# Fitting a minibinder to a Ref family nuclease

The binder covers a largely helical surface, with a hydrophobic centre and polar edges, on the Ref family recombination enhancement nuclease from Enterobacterales.

Target sequence: MAYARYRPSNKLIILKNYGRNPTAEERRFMDRMGKLPCIACLLHGQKSYEISLHHIDGRVKPGAHMRILPLCVWHHQHAAPREFRQRYPWLIPVHACGSVGGKSDFERRNNTQEFLLELAISLVDKIESGQLIL

Starting 65-residue minibinder: MMSFKEFFESLSPEEKEQFKRNSKGEYKWKKYVKENGKDTELSEEFIKELMDFMIELIVKKIDKK

The predicted pose of the binder on its target:
């Protein structure tokens, strides 16, 4: 069964905005990145289009809105069901969910967040220039 | 300075396959390049070529589905 169609049951997403609002230019970048599928799933040849934007360094530091990754719920904040994690050991969240995931485990199986950022930027650029259709 | 293409073409077939596996998971790509003694400085051009290579691998895998 394709894990990309599965959703967490009864989960409340809590959005906190502790940092400054994005500038117009940052908003445009975030909108462009938000159109990508999950960059971690893509690395493994899977497309998952229901994503949220993960801030690599949080939302407070200067430039934080330019260091974002489009991630599915299973790579961002929530542990996928065990059968999916057994089938796809890389399907773990960058924000630890109980004993599952966390930055170290996420990067061990999905490359570094810096690598993924460079890859996402390159993908967006190619899509917008007409060099690639995903 | 060596381009990514020259770097990659200098690898044995086994090293090429390891590089592909390492770049998808359990791999810090800058560490792999540094540990293989090819180039300790990664230019913007090298990184662009690496990303183009990775995108091609991803597209091929997606297209095989």
């Amino acid at each position: 069964m394709a894990y990309a169609r599965y959703r967490p049951s009864n989960k409340l997403i809590i959005l906190k905005n502790y940092g400054r609002n994005p500038t117009a230019e940052e908003r445009r970048f975030m909108d462009r990145m938000g159109k990508l599928p999950c960059i971690a799933c893509l690395l493994h040849g899977q497309k998952s289009y229901e994503i949220s934007l993960h801030h690599i360094d949080g939302r407070v530091k200067p430039g934080a809105h330019m260091r974002i990754l489009p991630l599915c719920v299973w790579h961002h904040q929530h542990a996928a069901p065990r059968e999916f994690r057994q089938r796809y050991p890389w399907l773990i969240p960058v924000h630890a969910c109980g004993s599952v995931g966390g930055k170290s485990d996420f990067e061990r199986r999905n490359n570094t967040q810096e690598f993924l950022l460079e890859l996402a930027i390159s993908l967006v650029d190619k899509i917008e220039s007409g060099q690639l259709i995903l | 300075m060596m381009s990514f293409k020259e770097f990659f073409e200098s690898l044995s077939p086994e090293e090429k396959e390891q590089f592909k596996r390492n770049s998808k998971g359990e791999y810090k790509w800058k560490k792999y390049v540094k540990e293989n003694g090819k180039d300790t400085e990664l230019s913007e051009e090298f990184i662009k070529e690496l990303m183009d290579f990775m995108i091609e691998l991803i597209v091929k895998k997606i297209d095989k589905k």

All structures and effects on binding here are computed, not measured. Each variant is built on the best design so far, called the reference. Residues belong to the binder unless marked as the target's.

## 1. K28Y, D52K, M54Y, V59L

Lys28 has no steady contact, Asp52 forms a salt bridge with target Lys126, Met54 rests on target Phe115, and Val59 grazes target Leu132. What do K28Y, D52K, M54Y and V59L do to binding?

They are predicted to impair it. The binder shifts, Tyr54 adds target Leu43, and Leu59 settles against target Leu132. Lys52 loses the salt bridge, which may outweigh those gains.

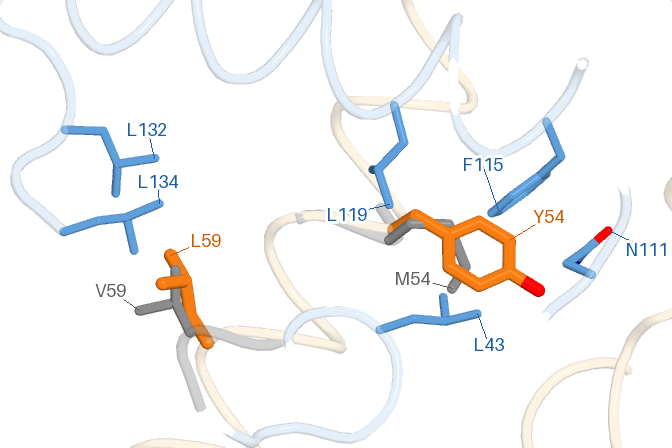
M54Y and V59L near target Leu43, Phe115 and Leu132, with old side chains gray, new ones orange and target residues blue. Only one of the repeated predictions is pictured each time, with dashes for its possible hydrogen bonds; some don't hold up in repeat predictions, and the text doesn't count them.

## 2. I47R, M54L

Ile47 lies against target Glu118, and Met54 against target Phe115. What happens to binding with I47R and M54L?

Predicted binding goes down. Arg47 pairs with target Glu118, and Leu54 retains target Phe115, which Trp29 leaves. The new salt bridge may not repay the lost packing.

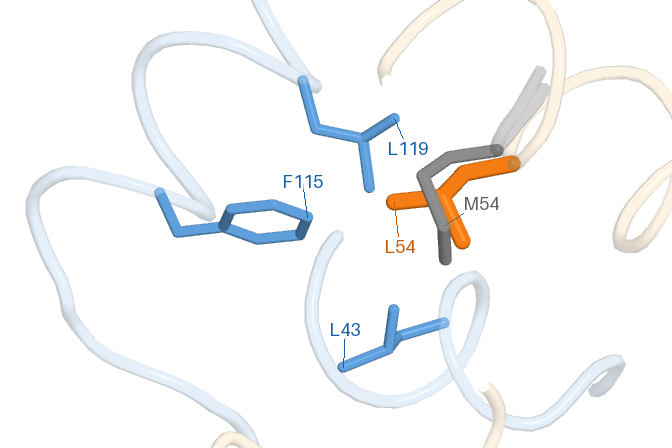
M54L near target Leu43, Phe115 and Leu119.

## 3. E26R, E44R

Glu26 touches target Arg108, their backbones hydrogen-bonded, while Glu44 has no steady partner. Is the E26R, E44R variant better, worse or the same as the reference?

It is predicted to be better and becomes the reference. Arg26 disengages and the binder shifts: Arg44 pairs with target Glu118, Phe7 replaces Trp29 on target Phe115, and Ser10 hydrogen-bonds to target Asn111. The salt bridge and the recruitment of helix 1 may both help.

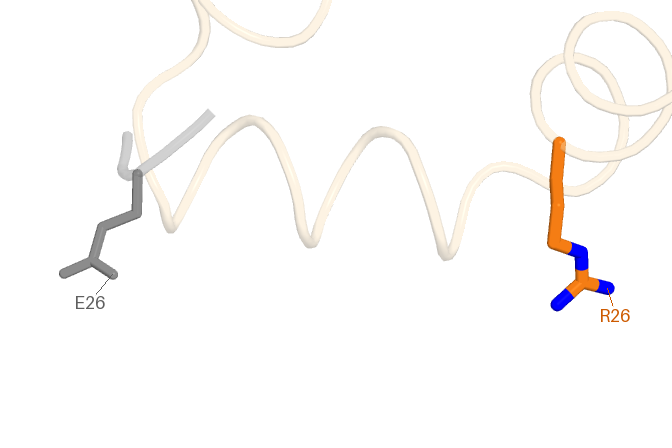
E26R, with the old binder laid onto the new pose and no target residue close enough to draw.

## 4. D52Q, I58V

Asp52 pairs with target Lys126, and Ile58 nestles among target Leu42, Leu43 and Leu119. Are D52Q and I58V likely to make the binder stickier?

No, it is predicted to be far less sticky. Gln52 disengages, Val58 misses target Leu42, and the binder shifts, breaking the contacts of Phe7, Ser10 and Arg44. Losing the charge at position 52 plausibly loosens the whole arrangement.

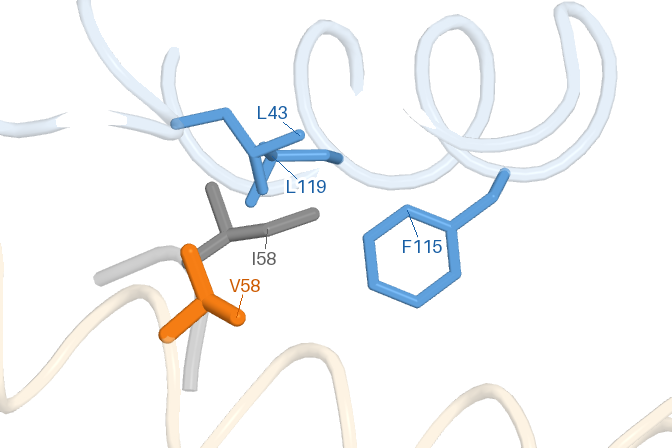
I58V near target Leu43 and Leu119, with the old binder laid onto the new pose.

## 5. F7V, M51V

Phe7 touches target Phe115, while Met51, on helix 4, spans target Phe115, Glu118, Leu119 and Ser122. Do F7V and M51V make the binder stickier?

No, modelled binding falls sharply. Both valines still reach target Phe115, but Val51 loses target Ser122. Short, branched side chains probably fill this central patch poorly.

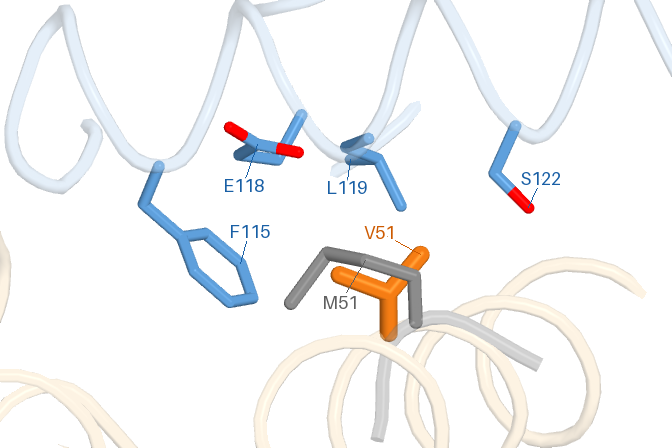
M51V near target Phe115, Leu119 and Ser122.

## 6. M2N, M51Y

Met2, in the opening loop, touches target Phe115 and Glu118, part of the patch Met51 covers. Which binds more tightly, the M2N, M51Y variant or the reference?

The reference does, by a wide predicted margin. Asn2 disengages, Tyr51 misses target Ser122, and Arg44 loses its salt bridge. A rigid ring may fit badly where methionine can bend.

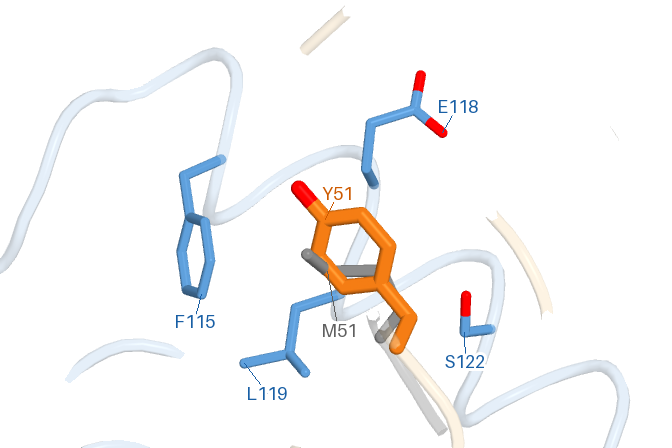
M51Y near target Phe115, Glu118 and Ser122.

## 7. K48S, M51Y, K61H, K65Q

Lys48 grazes target Ser122, Met51 covers the central patch, and Lys65 now has no steady contact. Lys61 touches target Gly45 and hydrogen-bonds to the backbone of target Leu43. What do K48S, M51Y, K61H and K65Q do to binding?

They greatly impair predicted binding. The binder cannot be placed reliably, so contacts offer no explanation, though this variant shares Tyr51 with the previous one.

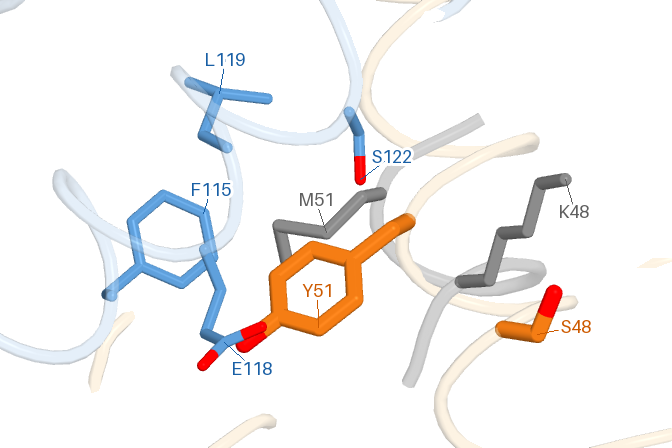
M51Y and K48S near target Phe115, Glu118 and Ser122.

## 8. E6K, K28L, I62L, K65N

Ile62, late in helix 4, touches target Gly45 and Lys47, while Glu6, Lys28 and Lys65 lack steady partners. What happens to binding with E6K, K28L, I62L and K65N?

Predicted binding goes up, and all four substitutions carry forward. Leu62 adds target Leu42 and Gln46, Asn65 hydrogen-bonds to the backbone of target Gly45, and Lys6 and Leu28 remain unengaged. A closer fit to this target loop is the likely reason, though no substitution is isolated.

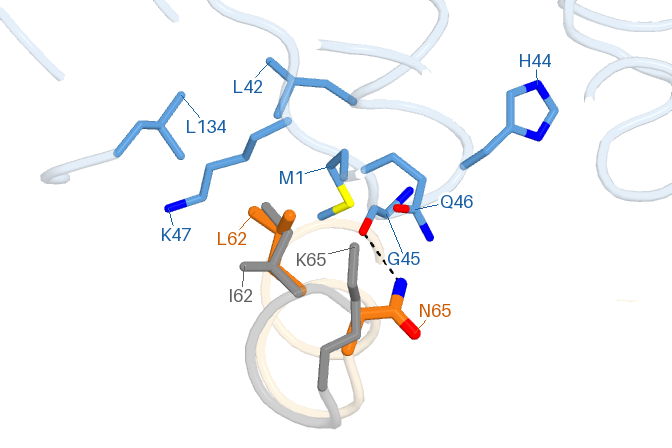
I62L and K65N near target Leu42, Gly45, Gln46 and Lys47.

## 9. F7Y, D52P

Phe7 rests on target Phe115, and Asp52 pairs with target Lys126. Is the F7Y, D52P variant better, worse or the same as the reference?

It is predicted to be far worse. Tyr7 adds target Asn111, but Ser10 loses its backbone hydrogen bond there. Pro52 gives up the salt bridge and may also distort helix 4.

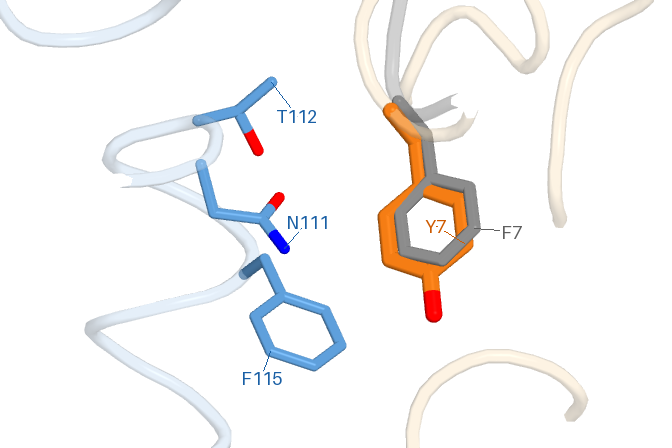
F7Y near target Asn111 and Phe115, with the old binder laid onto the new pose.

## 10. F7Y, N65K

Phe7 meets target Phe115, and Asn65 bonds to the backbone of target Gly45. Are F7Y and N65K likely to make the binder stickier?

No, expected binding is much weaker. Tyr7 keeps target Phe115, but Lys65 only brushes target Met1 and Gln46, and Ser10's backbone bond to target Asn111 disappears. Losing hydrogen bonds at both edges may explain the drop.

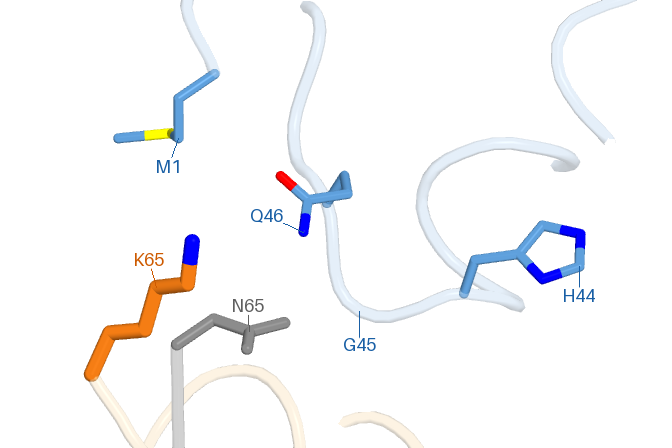
N65K near target Met1, Gly45 and Gln46.

## 11. M2Q, L62S

Met2 touches target Phe115, and Leu62 covers target Leu42 and Gly45 through Lys47. Do M2Q and L62S make the binder stickier?

No, it is modelled as far less sticky. Gln2 hydrogen-bonds to target Thr112 instead, and Ser62 only skims the target. Both polar replacements sacrifice hydrophobic packing, which one hydrogen bond probably cannot offset.

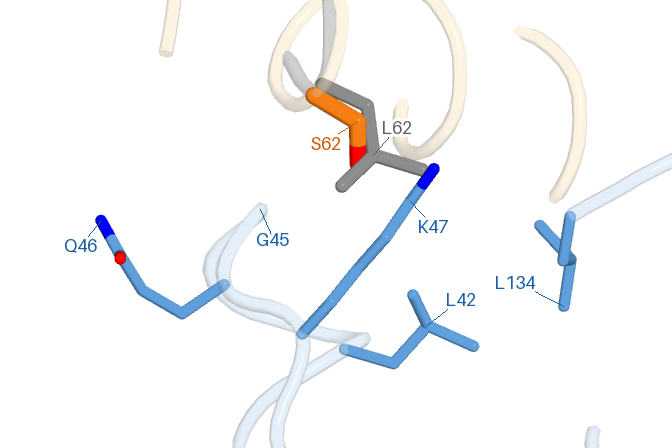
L62S near target Leu42, Gly45 and Lys47.

## 12. S10G, E15D

Ser10 makes a backbone hydrogen bond to target Asn111, and Glu15, on helix 2, grazes target Leu43. Which binds more tightly, the S10G, E15D variant or the reference?

The variant is predicted to, and it becomes the reference. Gly10 keeps the bond, Phe7's backbone adds another to target Asn111, and Asp15 has no steady contact. Glycine may let helix 1 approach more closely, though Asp15 could also contribute.

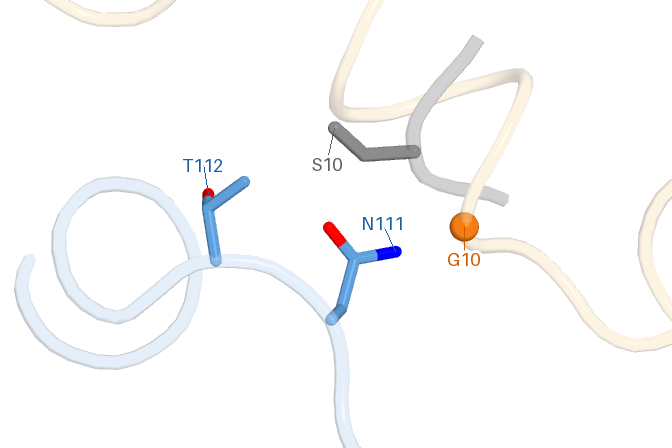
S10G near target Asn111 and Thr112.

## 13. D52I, I55Q

Asp52 pairs with target Lys126, and Ile55 lies against target Ser122, Leu123 and Lys126. What do D52I and I55Q do to binding?

They severely impair computed binding. Ile52 disengages, Gln55 loses target Ser122, and the binder shifts, breaking Arg44's salt bridge too. This stretch seems to prefer charge at position 52 and a hydrophobic side chain at 55.

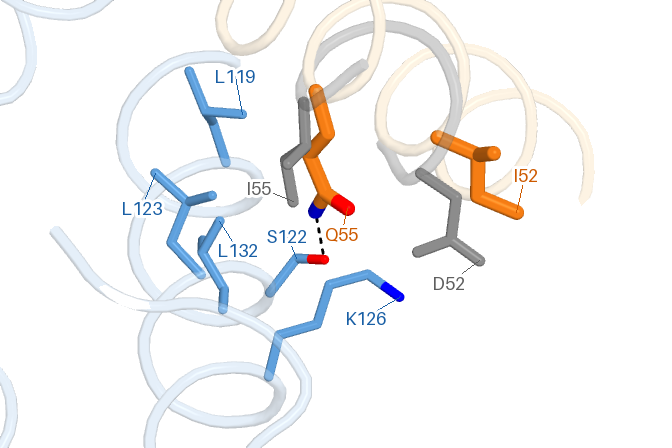
I55Q and D52I near target Ser122, Leu123 and Lys126, with the old binder laid onto the new pose.

## 14. V59M, N65M

Val59 grazes target Leu132, and Asn65 bonds to the backbone of target Gly45. What happens to binding with V59M and N65M?

Predicted binding stays about level, so the reference stands. Met59 reaches target Leu132 and Leu134, but Met65 loses the hydrogen bond and Leu62 leaves target Leu42. The gains and losses may cancel.

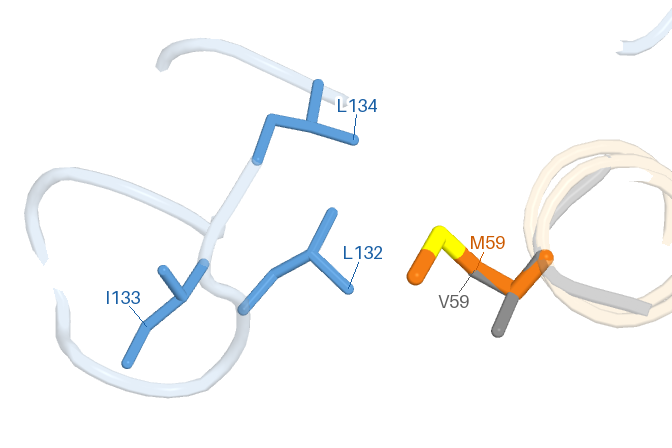
V59M near target Leu132, Ile133 and Leu134.

## 15. M1A, F7Y, L11M, I47P

Met1 brushes target Glu114, Leu11 brushes target Asn111, Phe7 engages target Asn111 and Phe115, and Ile47 touches target Glu118. Is the M1A, F7Y, L11M, I47P variant better, worse or the same as the reference?

It is predicted to be much worse. Ala1 and Pro47 lack steady contacts, and both backbone bonds to target Asn111 vanish, along with Arg44's salt bridge. Proline may disturb helix 4, and tyrosine may unsettle helix 1.

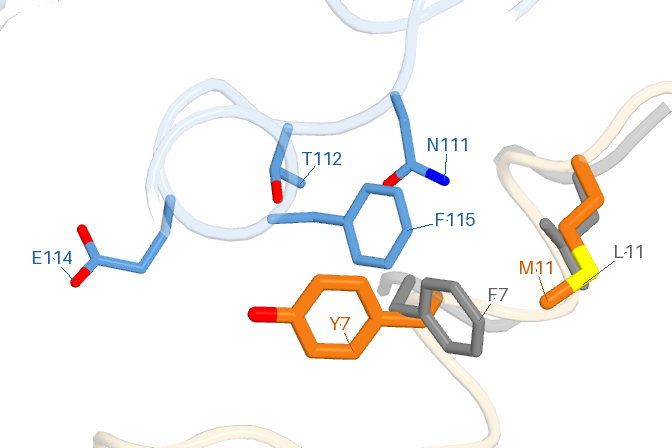
F7Y and L11M near target Asn111 and Phe115.

## 16. I58Y, V59W

Ile58 sits among target Leu42, Leu43 and Leu119, and Val59 skims target Leu132. Are I58Y and V59W likely to make the binder stickier?

No, it is expected to be less sticky. Trp59 covers target Leu132 through Leu134, but Tyr58 loses target Leu42, Lys61 leaves target Gly45, and Gly10 loses its hydrogen bond. Two bulky rings may crowd the interface.

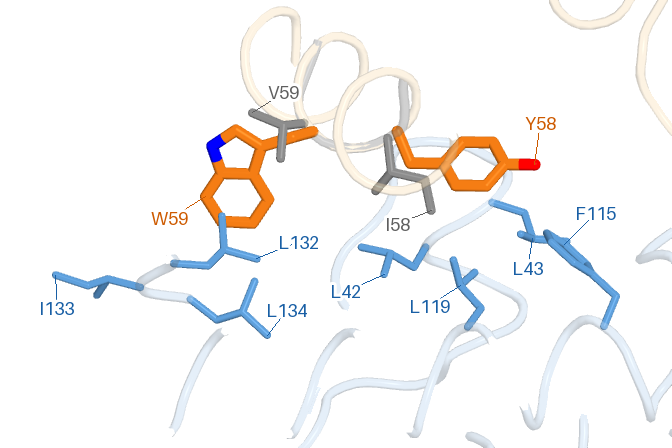
I58Y and V59W near target Leu42, Leu43, Leu132 and Leu134.

## 17. I58V, K61R

Ile58 occupies the same leucine cluster, while Lys61 touches target Gly45 and bonds to the backbone of target Leu43. Do I58V and K61R make the binder stickier?

No, it is predicted to be about equally sticky, and the reference stays. Val58 retains only target Leu43, while Arg61 keeps lysine's contacts and adds target His44, perhaps compensating. This tolerance hints that D52Q is the costlier substitution in variant 4.

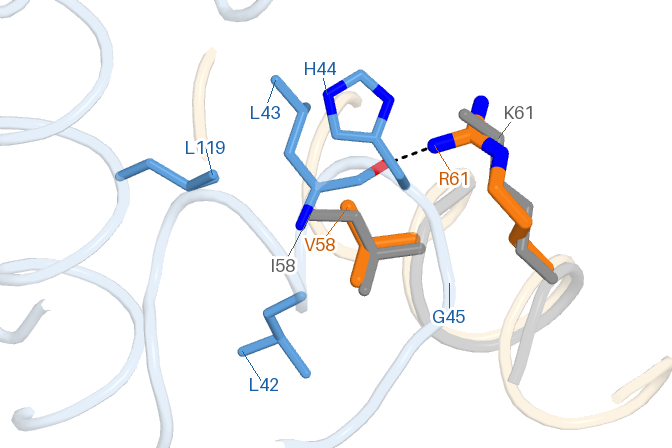
K61R and I58V near target Leu43, His44 and Gly45.

## 18. F7L, L11V

Phe7 rests on target Phe115 and bonds through its backbone to target Asn111, which Leu11 grazes. Which binds more tightly, the F7L, L11V variant or the reference?

The reference is predicted to bind far more tightly. Leu7 keeps target Phe115 but loses the hydrogen bond, Val11 makes only glancing contacts, and Met2 slides from target Phe115 to target Glu114. Phenylalanine's flat ring may organize this corner.

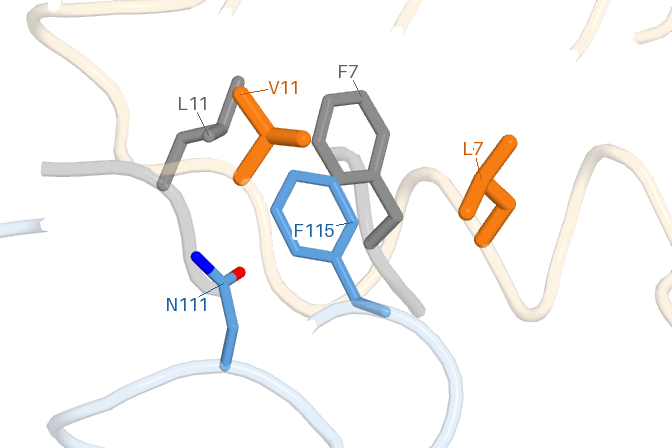
F7L and L11V near target Asn111 and Phe115.

## 19. M54Y, L62V

Met54 touches target Phe115, and Leu62 covers target Leu42 and Gly45 through Lys47. What do M54Y and L62V do to binding?

They strongly impair predicted binding. Tyr54 adds target Leu43, but Val62 loses target Leu42 and Gln46, and Gly10's hydrogen bond breaks. Valine is probably too short here, and tyrosine may be too bulky.

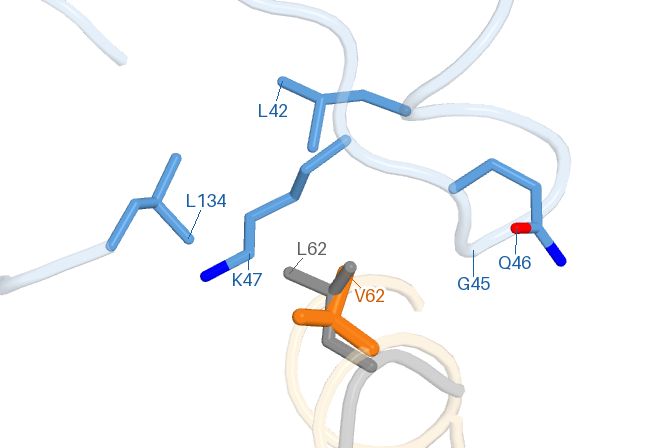
L62V near target Leu42, Gly45, Gln46 and Lys47.

## The resulting design

The best design is variant 12, which carries E6K, S10G, E15D, E26R, K28L, E44R, I62L and K65N. It is predicted to bind far better than the start, with a confidently modelled interface.

Final sequence: MMSFKKFFEGLSPEDKEQFKRNSKGRYLWKKYVKENGKDTELSREFIKELMDFMIELIVKKLDKN

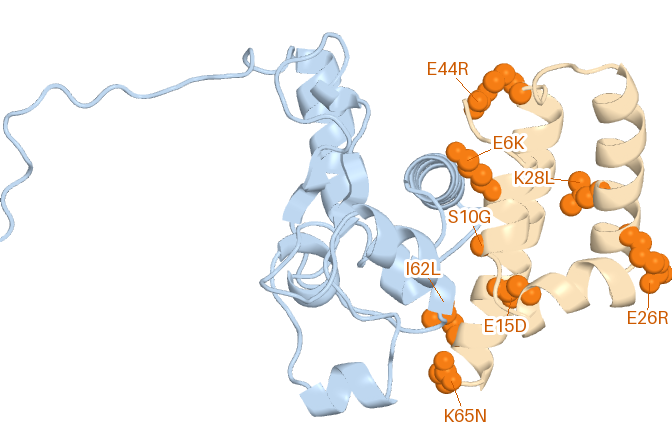
The whole final complex, with the target pale blue, the binder pale orange and side chains that differ from the start as orange spheres.

## What this target wants

The predictions favor a hydrophobic centre. Met2, Phe7, Met51 and Met54 surround target Phe115, while Ile55, Ile58 and Leu62 cover nearby target leucines. Salt bridges flank this core, from Arg44 to target Glu118 and from Asp52 to target Lys126. At the edges, the backbones of Phe7 and Gly10 hydrogen-bond to target Asn111, and Lys61 and Asn65 to the backbones of target Leu43 and Gly45.

Because substitutions always come in groups, individual preferences remain inferences. Still, the predictions argue against replacing Phe7, Met51 or Asp52, placing polar residues at positions 2 or 55, shrinking Leu62, and putting proline or extra aromatic rings along the binding face of helix 4.